The binder in this story, an antibody Fv, covers a largely helical face of a bacterial capsular biosynthesis protein, along with the loops beside it. That surface mixes hydrophobic side chains, charged groups and exposed backbone.

Target: MMDSFKEGGKKFVFDIDGVIALKREDLDYSQAQPNEKMIRIINALHDMGNTIALFTARGYVTGIDWSDVTKDQMERWGVKYDKLIMGKPNADYYVDDKNLNVEQLYDIFEE

Starting design: VH: EVQLVESGGGVVQPGGSLRLSCAASGFTFSDYNMSWIRQAPGKGLEWVSGIQPLLNYTYYRDSVKGRFTISRDNSRKTLYLQMNSLRAEDTAVYYCAREDPGYPGSDALAYWGQGTTVTVSS VL: DIVMTQTPLSLPVTPGEPASISCRSNQDLSKLTGNISLEWYLQKPGQSPRLLIYKVSNRASGVPDRFSGSGAGTDFTLRISRVEAEDVGVYYCMQKYRRDTTFGQGTKVDIK

Predicted complex (target, then binder):
């Protein structure tokens, strides 16, 4: 797994809230705070020649356009990403066969 | 205060080897991306190699890949560049440089050493 | 491979007047990444390089506000609003995208 990441050429799709941004209890995404450990991992994966996309449910329920706030946060926090994709469906659970959870990434990078 | 001090430069014949060292102080050495940059006499800056602390990832410009090896010794707080199969075009001042985490998401090299000179001549 | 081309390569200046240096990429960096890593450095005669601007437009610590950076896509600019005698030296842009780290060729700034 670590050698696969170092080879580059993989595509990673990251959620934002609870992953790149610390968990929040409200929907005011302007108040989000960075998860510095995860940002270090994302930036390392990008430096290794991988593609990083961000996919977020921000604004799905409310219809509010959070794209400018989100772009500004990703720039200020220094997240190395290639695409930001809005419109992830809001859900209680996401089920996927290609999933890596946050703890698995921390274990791989020994964070 | 962050300090980077390069050493190990010298005169060597083509095909020879040198090992450059960069002694680091004033920061937690193991946490930062570091790079080697060179400058041939009267020429511009040229990035040579970098090392990232996560997964100990190393990368190189194509012209030195296979000949140069970047490494680090965290206990000695020292960055190395092992240069093998040296060529006349490798003649340059070699700088050690470190990122500044105060500039998030940039690859900005805010701290530079004084440089060490490598001369490859017959 | 991403190639950065600086113009002009030599820039004679008069103190007190503005100056601009261009750095052009052969690829549109705004289409490649949402977070462009483009820096400007000054190397004064006999010295190591000094970081001036990071991430296109942000001044590094201790850099005077007469220096500013701008740009997007393929075209990036360093501007000095009022050149001072201490600003002489060679200016370099640098970009990084994944494994591809490249400097421009440099712009030598001298007093006329």
């Amino acid at each position: 797994m670590m050698d696969s990441f170092k080879e580059g050429g993989k595509k990673f799709v990251f959620d934002i809230d609870g992953v790149i941004a610390l968990k929040r209890e409200d929907l005011d995404y302007s108040q989000a705070q960075p998860n510095e450990k995860m940002i270090r991992i994302i930036n390392a994966l990008h430096d290794m020649g991988n593609t990083i996309a961000l996919f977020t449910a921000r604004g799905y329920v409310t219809g509010i356009d959070w794209s400018d706030v989100t772009k500004d946060q990703m720039e200020r926090w220094g997240v190395k990403y290639d695409k930001l994709i809005m419109g992830k469906p809001n859900a209680d659970y996401y089920v996927d066969d290609k999933n890596l959870n946050v703890e698995q990434l921390y274990d791989i990078f020994e964070e | 205060e962050v300090q980077l001090v390069e050493s190990g430069g010298g005169v060597v014949q083509p095909g020879g080897s040198l090992r450059l060292s960069c002694a680091a102080s004033g920061f937690t050495f193991s946490d930062y991306n570091m790079s080697w940059i060179r400058q041939a006499p009267g020429k511009g800056l040229e990035w040579v190699s970098g090392i990232q602390p996560l997964l100990n990832y190393t990368y190189y410009r194509d012209s030195v890949k296979g000949r140069f090896t970047i490494s680090r010794d965290n206990s000695r707080k020292t960055l190395y560049l092992q240069m093998n199969s040296l060529r006349a075009e490798d003649t340059a001042v070699y700088y050690c440089a470190r990122e500044d985490p105060g500039y998030p998401g940039s690859d900005a090299l805010a701290y530079w050493g004084q440089g060490t000179t490598v001369t490859v001549s017959s | 491979d991403i190639v950065m081309t600086q113009t002009p390569l030599s820039l004679p200046v008069t103190p007190g007047e503005p100056a601009s240096i261009s750095c052009r990429s052969n690829q549109d960096l705004s289409k490649l990444t949402g977070n462009i890593s483009l820096e400007w450095y000054l190397q004064k005669p006999g010295q190591s390089p000094r970081l001036l601007i990071y991430k296109v437009s942000n001044r590094a610590s201790g850099v005077p506000d007469r220096f500013s950076g701008s740009g997007a896509g393929t075209d990036f600019t360093l501007r000095i609003s009022r050149v001072e005698a201490e600003d002489v030296g060679v200016y370099y842009c640098m970009q990084k995208y994944r494994r591809d780290t490249t400097f421009g060729q440099g712009t030598k700034v001298d007093i006329k």

Residues are numbered sequentially along each chain, not by an antibody scheme. Every structure and outcome here is computed, and none has been confirmed by experiment.

At the outset, heavy CDR-H2 lies against target Met2, Lys6, Arg40, Ala44, Met48 and Phe109. Light CDR-L3 meets the target around His46 to Thr51, and CDR-L1 runs along target Val79 to Tyr81. Each mutant is made from, and compared with, the working design, meaning the best one so far.

Q: Does changing heavy Gln52 to Val make binding tighter or looser?

A: Tighter, the prediction says. In CDR-H2, Gln52 rests on target Ala44 and hydrogen-bonds to target Asp47, while Val only grazes them. The contacts don't explain the gain, though a compact side chain may be easier to accommodate against this helix. Val52 joins the working design.

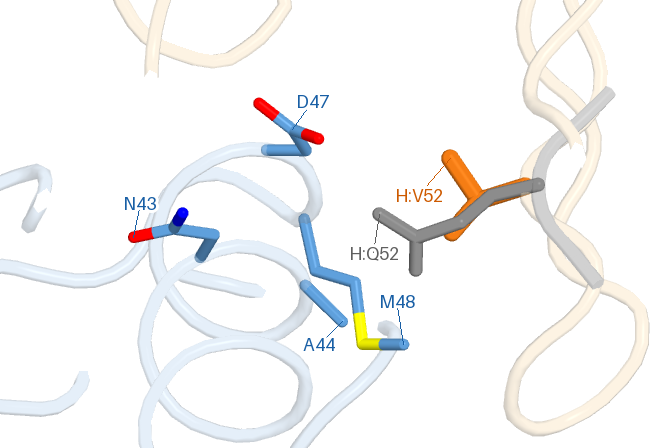
Heavy Gln52 to Val near target Ala44 and Asp47, with the old side chain gray, the new one orange and target residues blue. Throughout, dashed lines are the polar contacts of just the one model drawn; the text goes by what most predictions agree on, which may be fewer bonds.

Q: Would heavy Leu55 to Ala, together with light Arg98 to Lys, improve on the working design?

A: Yes, it is a predicted improvement. Ala55 in CDR-H2 gives up packing against target Lys6 and Met48, but still touches Met2 and Phe109 and keeps the backbone hydrogen bond to Lys6. In CDR-L3, Lys98 retains the contacts with target His46 and Gly49 and the hydrogen bond to Thr51. It loses arginine's hydrogen bond to target Asn50 and salt bridge to Asp82, and light Tyr97 now packs against that aspartate. This mutant alone cannot tell us which substitution helps. Both carry forward.

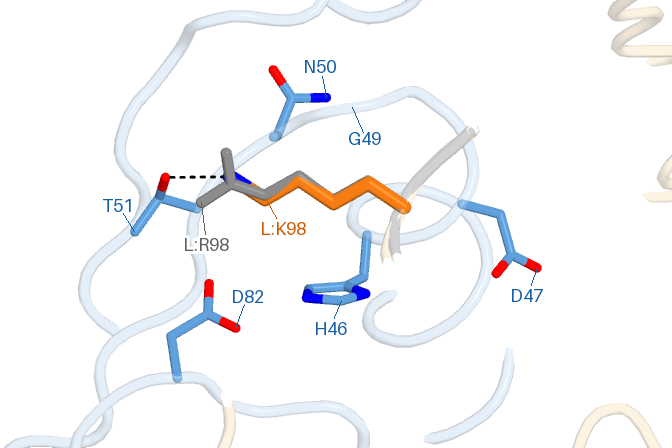
Light Arg98 to Lys among target His46, Gly49, Asn50, Thr51 and Asp82.

Q: A colleague asks how heavy Leu54 to Gln compares with the working design. What is your opinion?

A: It is expected to bind far more poorly. Leu54 in CDR-H2 nestles among target Arg40, Ile41, Ala44, Phe109 and Glu111, whereas Gln keeps only Ala44 and Phe109. Heavy Ala55 also loses target Met2, and new contacts elsewhere do not compensate. A polar amide probably suits this largely hydrophobic patch badly. Leu stays.

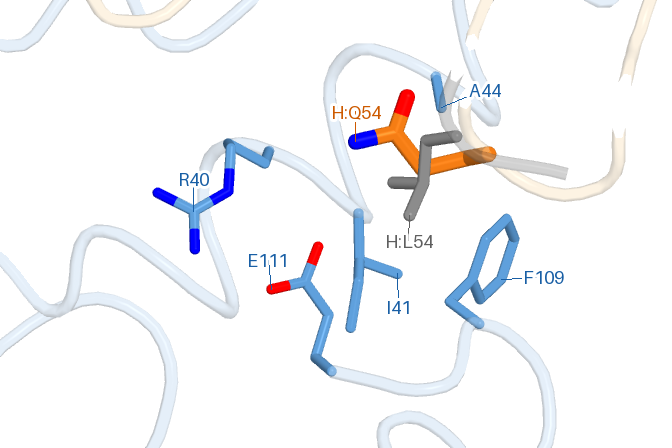
Heavy Leu54 to Gln beside target Arg40, Ile41, Ala44, Phe109 and Glu111.

Q: What effect do heavy Leu54 to Phe and light Lys98 to Ser have on affinity?

A: Predicted affinity falls sharply. The Phe ring touches target Arg40, Ala44 and Phe109 but misses Ile41 and Glu111. Ser98 trades lysine's packing and its hydrogen bond to target Thr51 for a bond to the backbone of His46. Either change could be costly, and neither is kept.

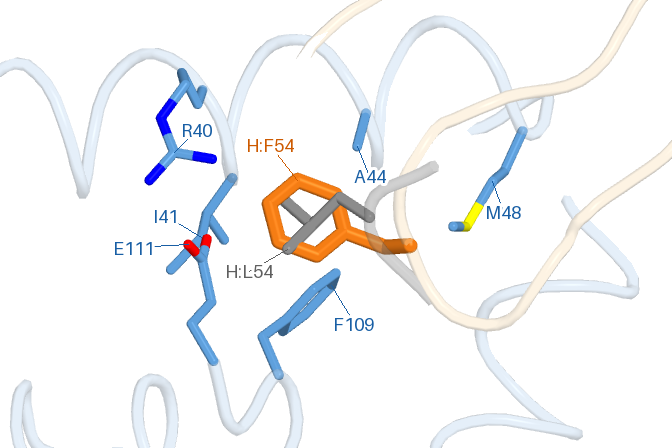
Heavy Leu54 to Phe with target Arg40, Ile41, Ala44, Met48 and Phe109.

Q: Does heavy Asn33 to Phe, paired with light Lys98 to Ser, improve recognition of the target?

A: No, modelled recognition is far worse. Asn33 in CDR-H1 just brushes target Asp47, and a bulky ring could be awkward next to that carboxylate. But the mutant has no reliable predicted placement on the target, so there are no new contacts to read. The pair is dropped.

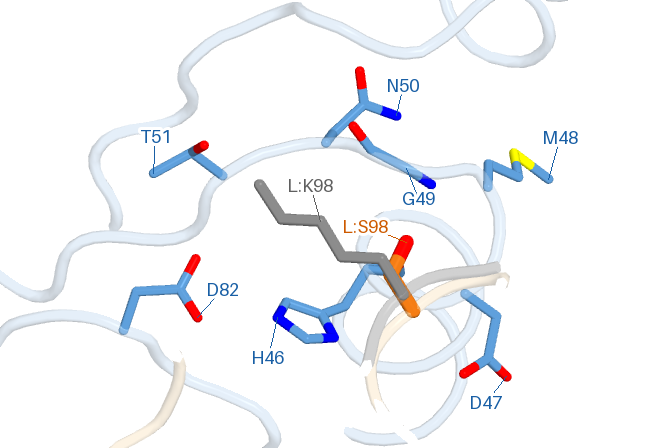
Light Lys98 to Ser, laid onto the earlier design's pose, near target His46, Gly49, Asn50 and Thr51.

Q: Is binding tighter or looser with heavy Leu54 to Val?

A: Looser, by prediction. Val is hydrophobic but shorter, and like Gln it reaches only target Ala44 and Phe109. Its penalty is milder than that of Gln, which suggests that both nonpolar character and reach matter here. Leu remains.

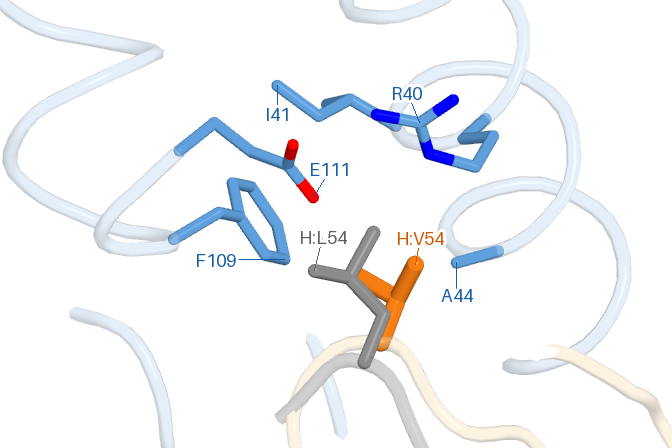
Heavy Leu54 to Val facing target Arg40, Ile41, Ala44 and Phe109.

Q: Would light Leu32 to Ser with light Lys96 to Leu be a step forward?

A: No, it is a large computed setback. Leu32 in CDR-L1 has only a glancing contact with target Asp82, while Lys96 in CDR-L3 forms a salt bridge with target Asp47. The mutant's docking is too uncertain to interpret. Removing that positive charge is a plausible cause, although the pair leaves it unproven. Both are discarded.

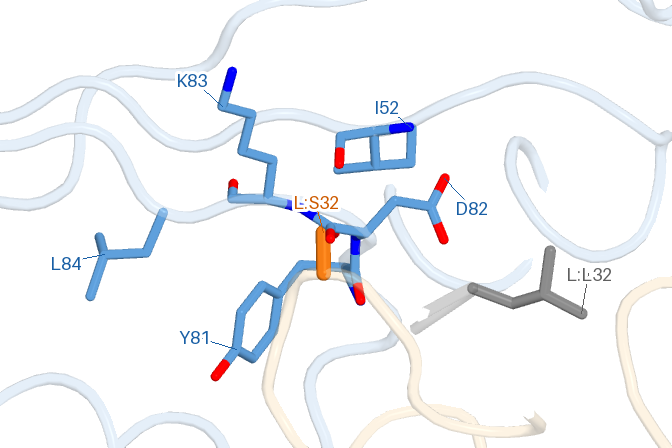
Light Leu32 to Ser, laid onto the earlier design's pose, near target Tyr81, Asp82 and Lys83.

Q: My colleague wonders about light Lys98 to Ser on its own. How does it fare?

A: It is predicted to bind more weakly. Ser hydrogen-bonds to the backbone of target His46 and Gly49 but loses lysine's packing and the bond to Thr51. Neighboring light Arg99 also lets go of the backbone of target Glu7 and Met48. A long side chain seems to help seat this loop, so Lys stays. The earlier pairs containing Ser98 fall further, hinting that heavy Phe54 and Phe33 carry costs of their own.

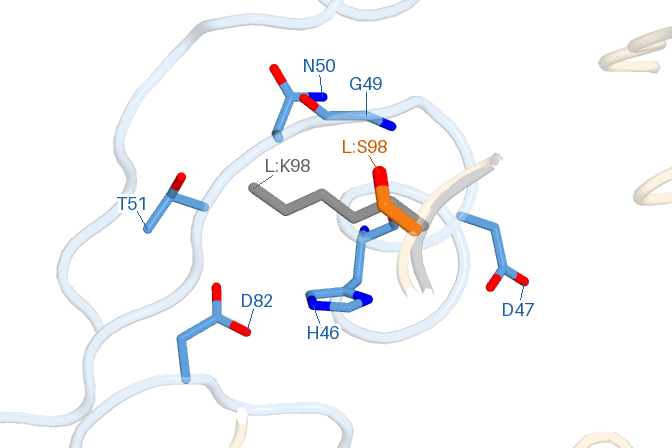
Light Lys98 to Ser beside target His46, Gly49, Asn50 and Thr51.

Q: How does light Lys96 to Asp affect affinity?

A: Computed affinity drops steeply, and no dependable pose emerges. Lys96 pairs with target Asp47 while also sitting near the like charge of target Lys80. Asp could in principle favor Lys80, but would repel Asp47. Together with the mutant carrying Leu96, this suggests that the salt bridge to Asp47 matters more. Lys is retained.

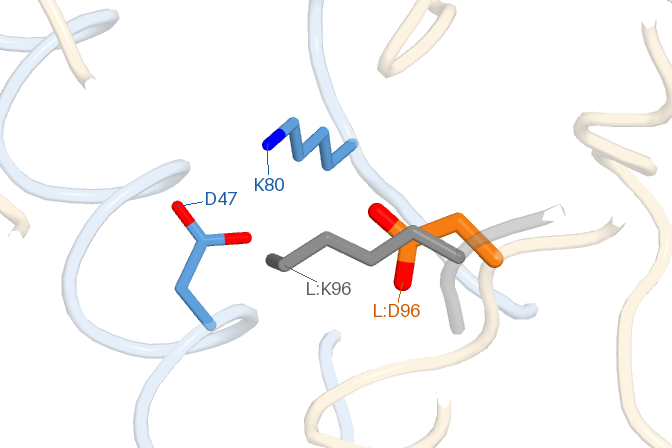
Light Lys96 to Asp with target Asp47 and Lys80.

Q: Does light Gly34 to Ala give better recognition?

A: Yes, predicted recognition improves. Gly34 in CDR-L1 makes a backbone-to-backbone hydrogen bond with target Tyr81. Ala keeps it, adds another to Asp82 and packs against Tyr81. Light Thr33 also engages target Asp82, and light Asn35 settles against target Lys80. Hydrogen bonds from light Asn35, Lys55 and Tyr97 to target Val79, Glu75 and Asp82, respectively, are lost. The methyl group may both add packing and steady the loop. Ala34 enters the working design.

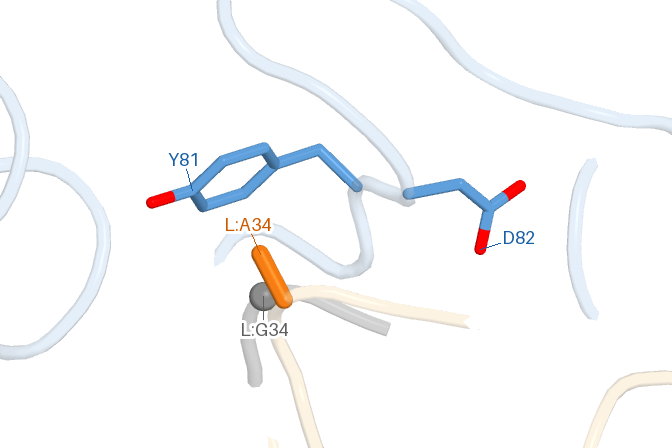
Light Gly34 to Ala against target Tyr81 and Asp82.

Q: Does returning heavy Ala55 to Leu tighten or loosen binding?

A: Neither, as it is expected to bind about as well. Ala now packs only against target Met2. Leu adds Lys6, Met48 and Phe109, though heavy Leu54 loses target Ile41. Both residues make the backbone hydrogen bond to Lys6, so the extra bulk appears dispensable. This hints that light Lys98 supplied the earlier paired gain, although the background has since changed. Ala stays.

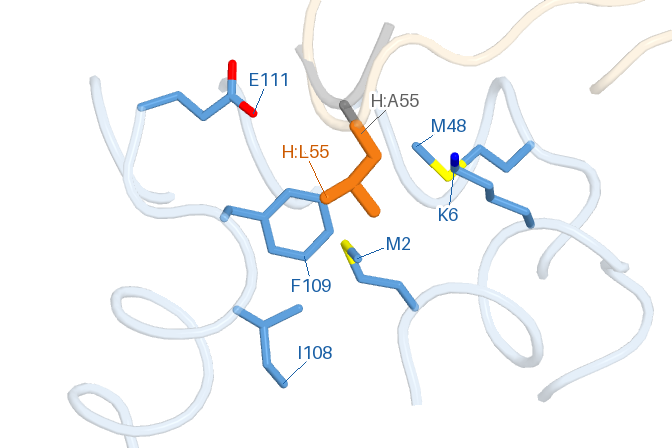
Heavy Ala55 to Leu near target Met2, Lys6, Met48 and Phe109.

Q: Would light Ser37 to Asn improve on the working design?

A: No, it is a predicted setback. Neither residue makes lasting contact with the target from this CDR-L1 position, so the contacts offer no explanation. An effect on loop shape is possible. Ser is kept.

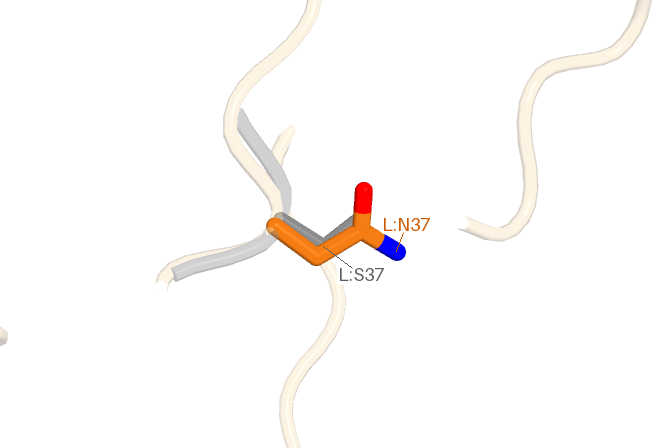
Light Ser37 to Asn, with no target residue close enough to draw.

Q: What would you tell a colleague about heavy Gly105 to Ile?

A: That its modelled binding is weaker. Gly105 in CDR-H3 skims target Gly78 and Lys80, and Ile merely skims Glu75, Arg76 and Gly78. Light Lys55 loses a salt bridge to target Glu75, light Arg99 leaves target Gly49, and light Asn35 swaps packing on target Lys80 for a hydrogen bond to Val79. The branched side chain may disturb nearby loops without finding useful packing. Gly stays.

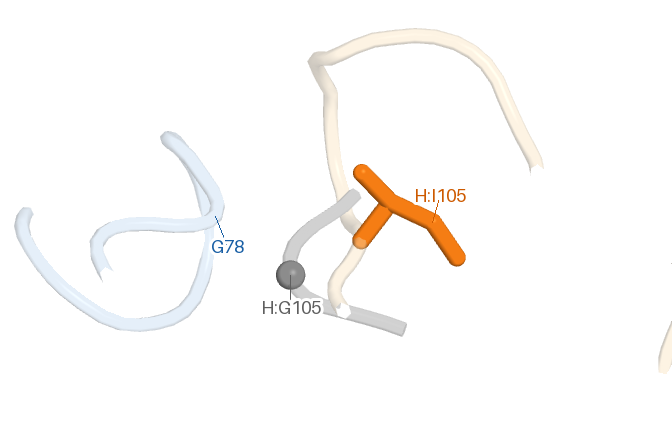
Heavy Gly105 to Ile near target Gly78.

Q: What happens to affinity with heavy Pro53 to Tyr plus heavy Gly105 to Ile?

A: It decreases greatly in the prediction. Pro53 in CDR-H2 has no consistent target contact, whereas Tyr packs against target Arg40 and Ala44 and hydrogen-bonds to the Arg40 backbone. Other heavy-chain contacts appear too, but Ile105 has no stable partner, heavy Leu54 loses target Arg40, and light Asn35 loses its backbone bond to target Tyr81. The drop exceeds that of Ile105 alone, so Tyr53 probably adds harm, perhaps by reshaping CDR-H2. Neither is adopted.

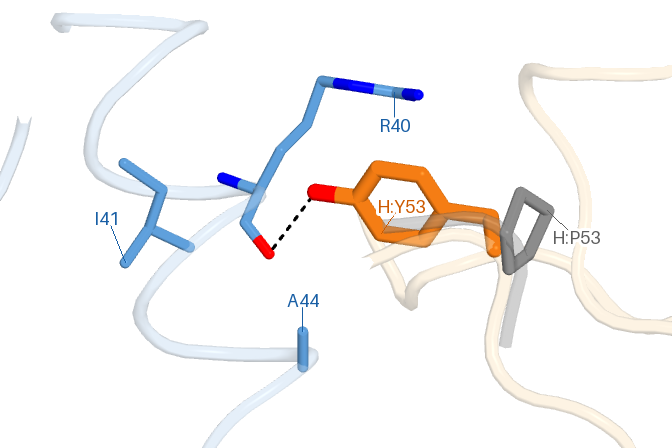
Heavy Pro53 to Tyr beside target Arg40, Ile41 and Ala44.

The best design overall carries heavy Gln52 to Val and Leu55 to Ala, with light Gly34 to Ala and Arg98 to Lys. It is predicted to bind far better than the start, through a confidently modelled interface.

Final design: VH: EVQLVESGGGVVQPGGSLRLSCAASGFTFSDYNMSWIRQAPGKGLEWVSGIVPLANYTYYRDSVKGRFTISRDNSRKTLYLQMNSLRAEDTAVYYCAREDPGYPGSDALAYWGQGTTVTVSS VL: DIVMTQTPLSLPVTPGEPASISCRSNQDLSKLTANISLEWYLQKPGQSPRLLIYKVSNRASGVPDRFSGSGAGTDFTLRISRVEAEDVGVYYCMQKYKRDTTFGQGTKVDIK

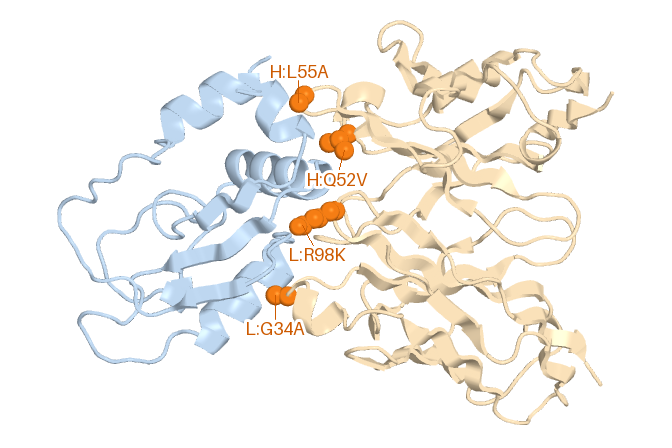
The whole final complex, with the target pale blue, the binder pale orange and side chains that differ from the start as orange spheres.

So what does this target want? The predictions favor leucine at heavy 54, filling the patch around target Ile41, Ala44 and Phe109, with compact Val at heavy 52 and either Ala or Leu at heavy 55. They favor a positive charge at light 96 facing target Asp47, and a long side chain, preferably Lys, at light 98 reaching target Thr51. Ala at light 34 suits the backbone pairing with target Tyr81 and Asp82.

They disfavor polar or shorter residues at heavy 54, an acid at light 96 and Ser at light 98. With less certainty, they also discourage aromatic rings at heavy 33, 53 and 54. Heavy Gly105 and light Ser37 are best left as they are, even though they make little or no contact with the target.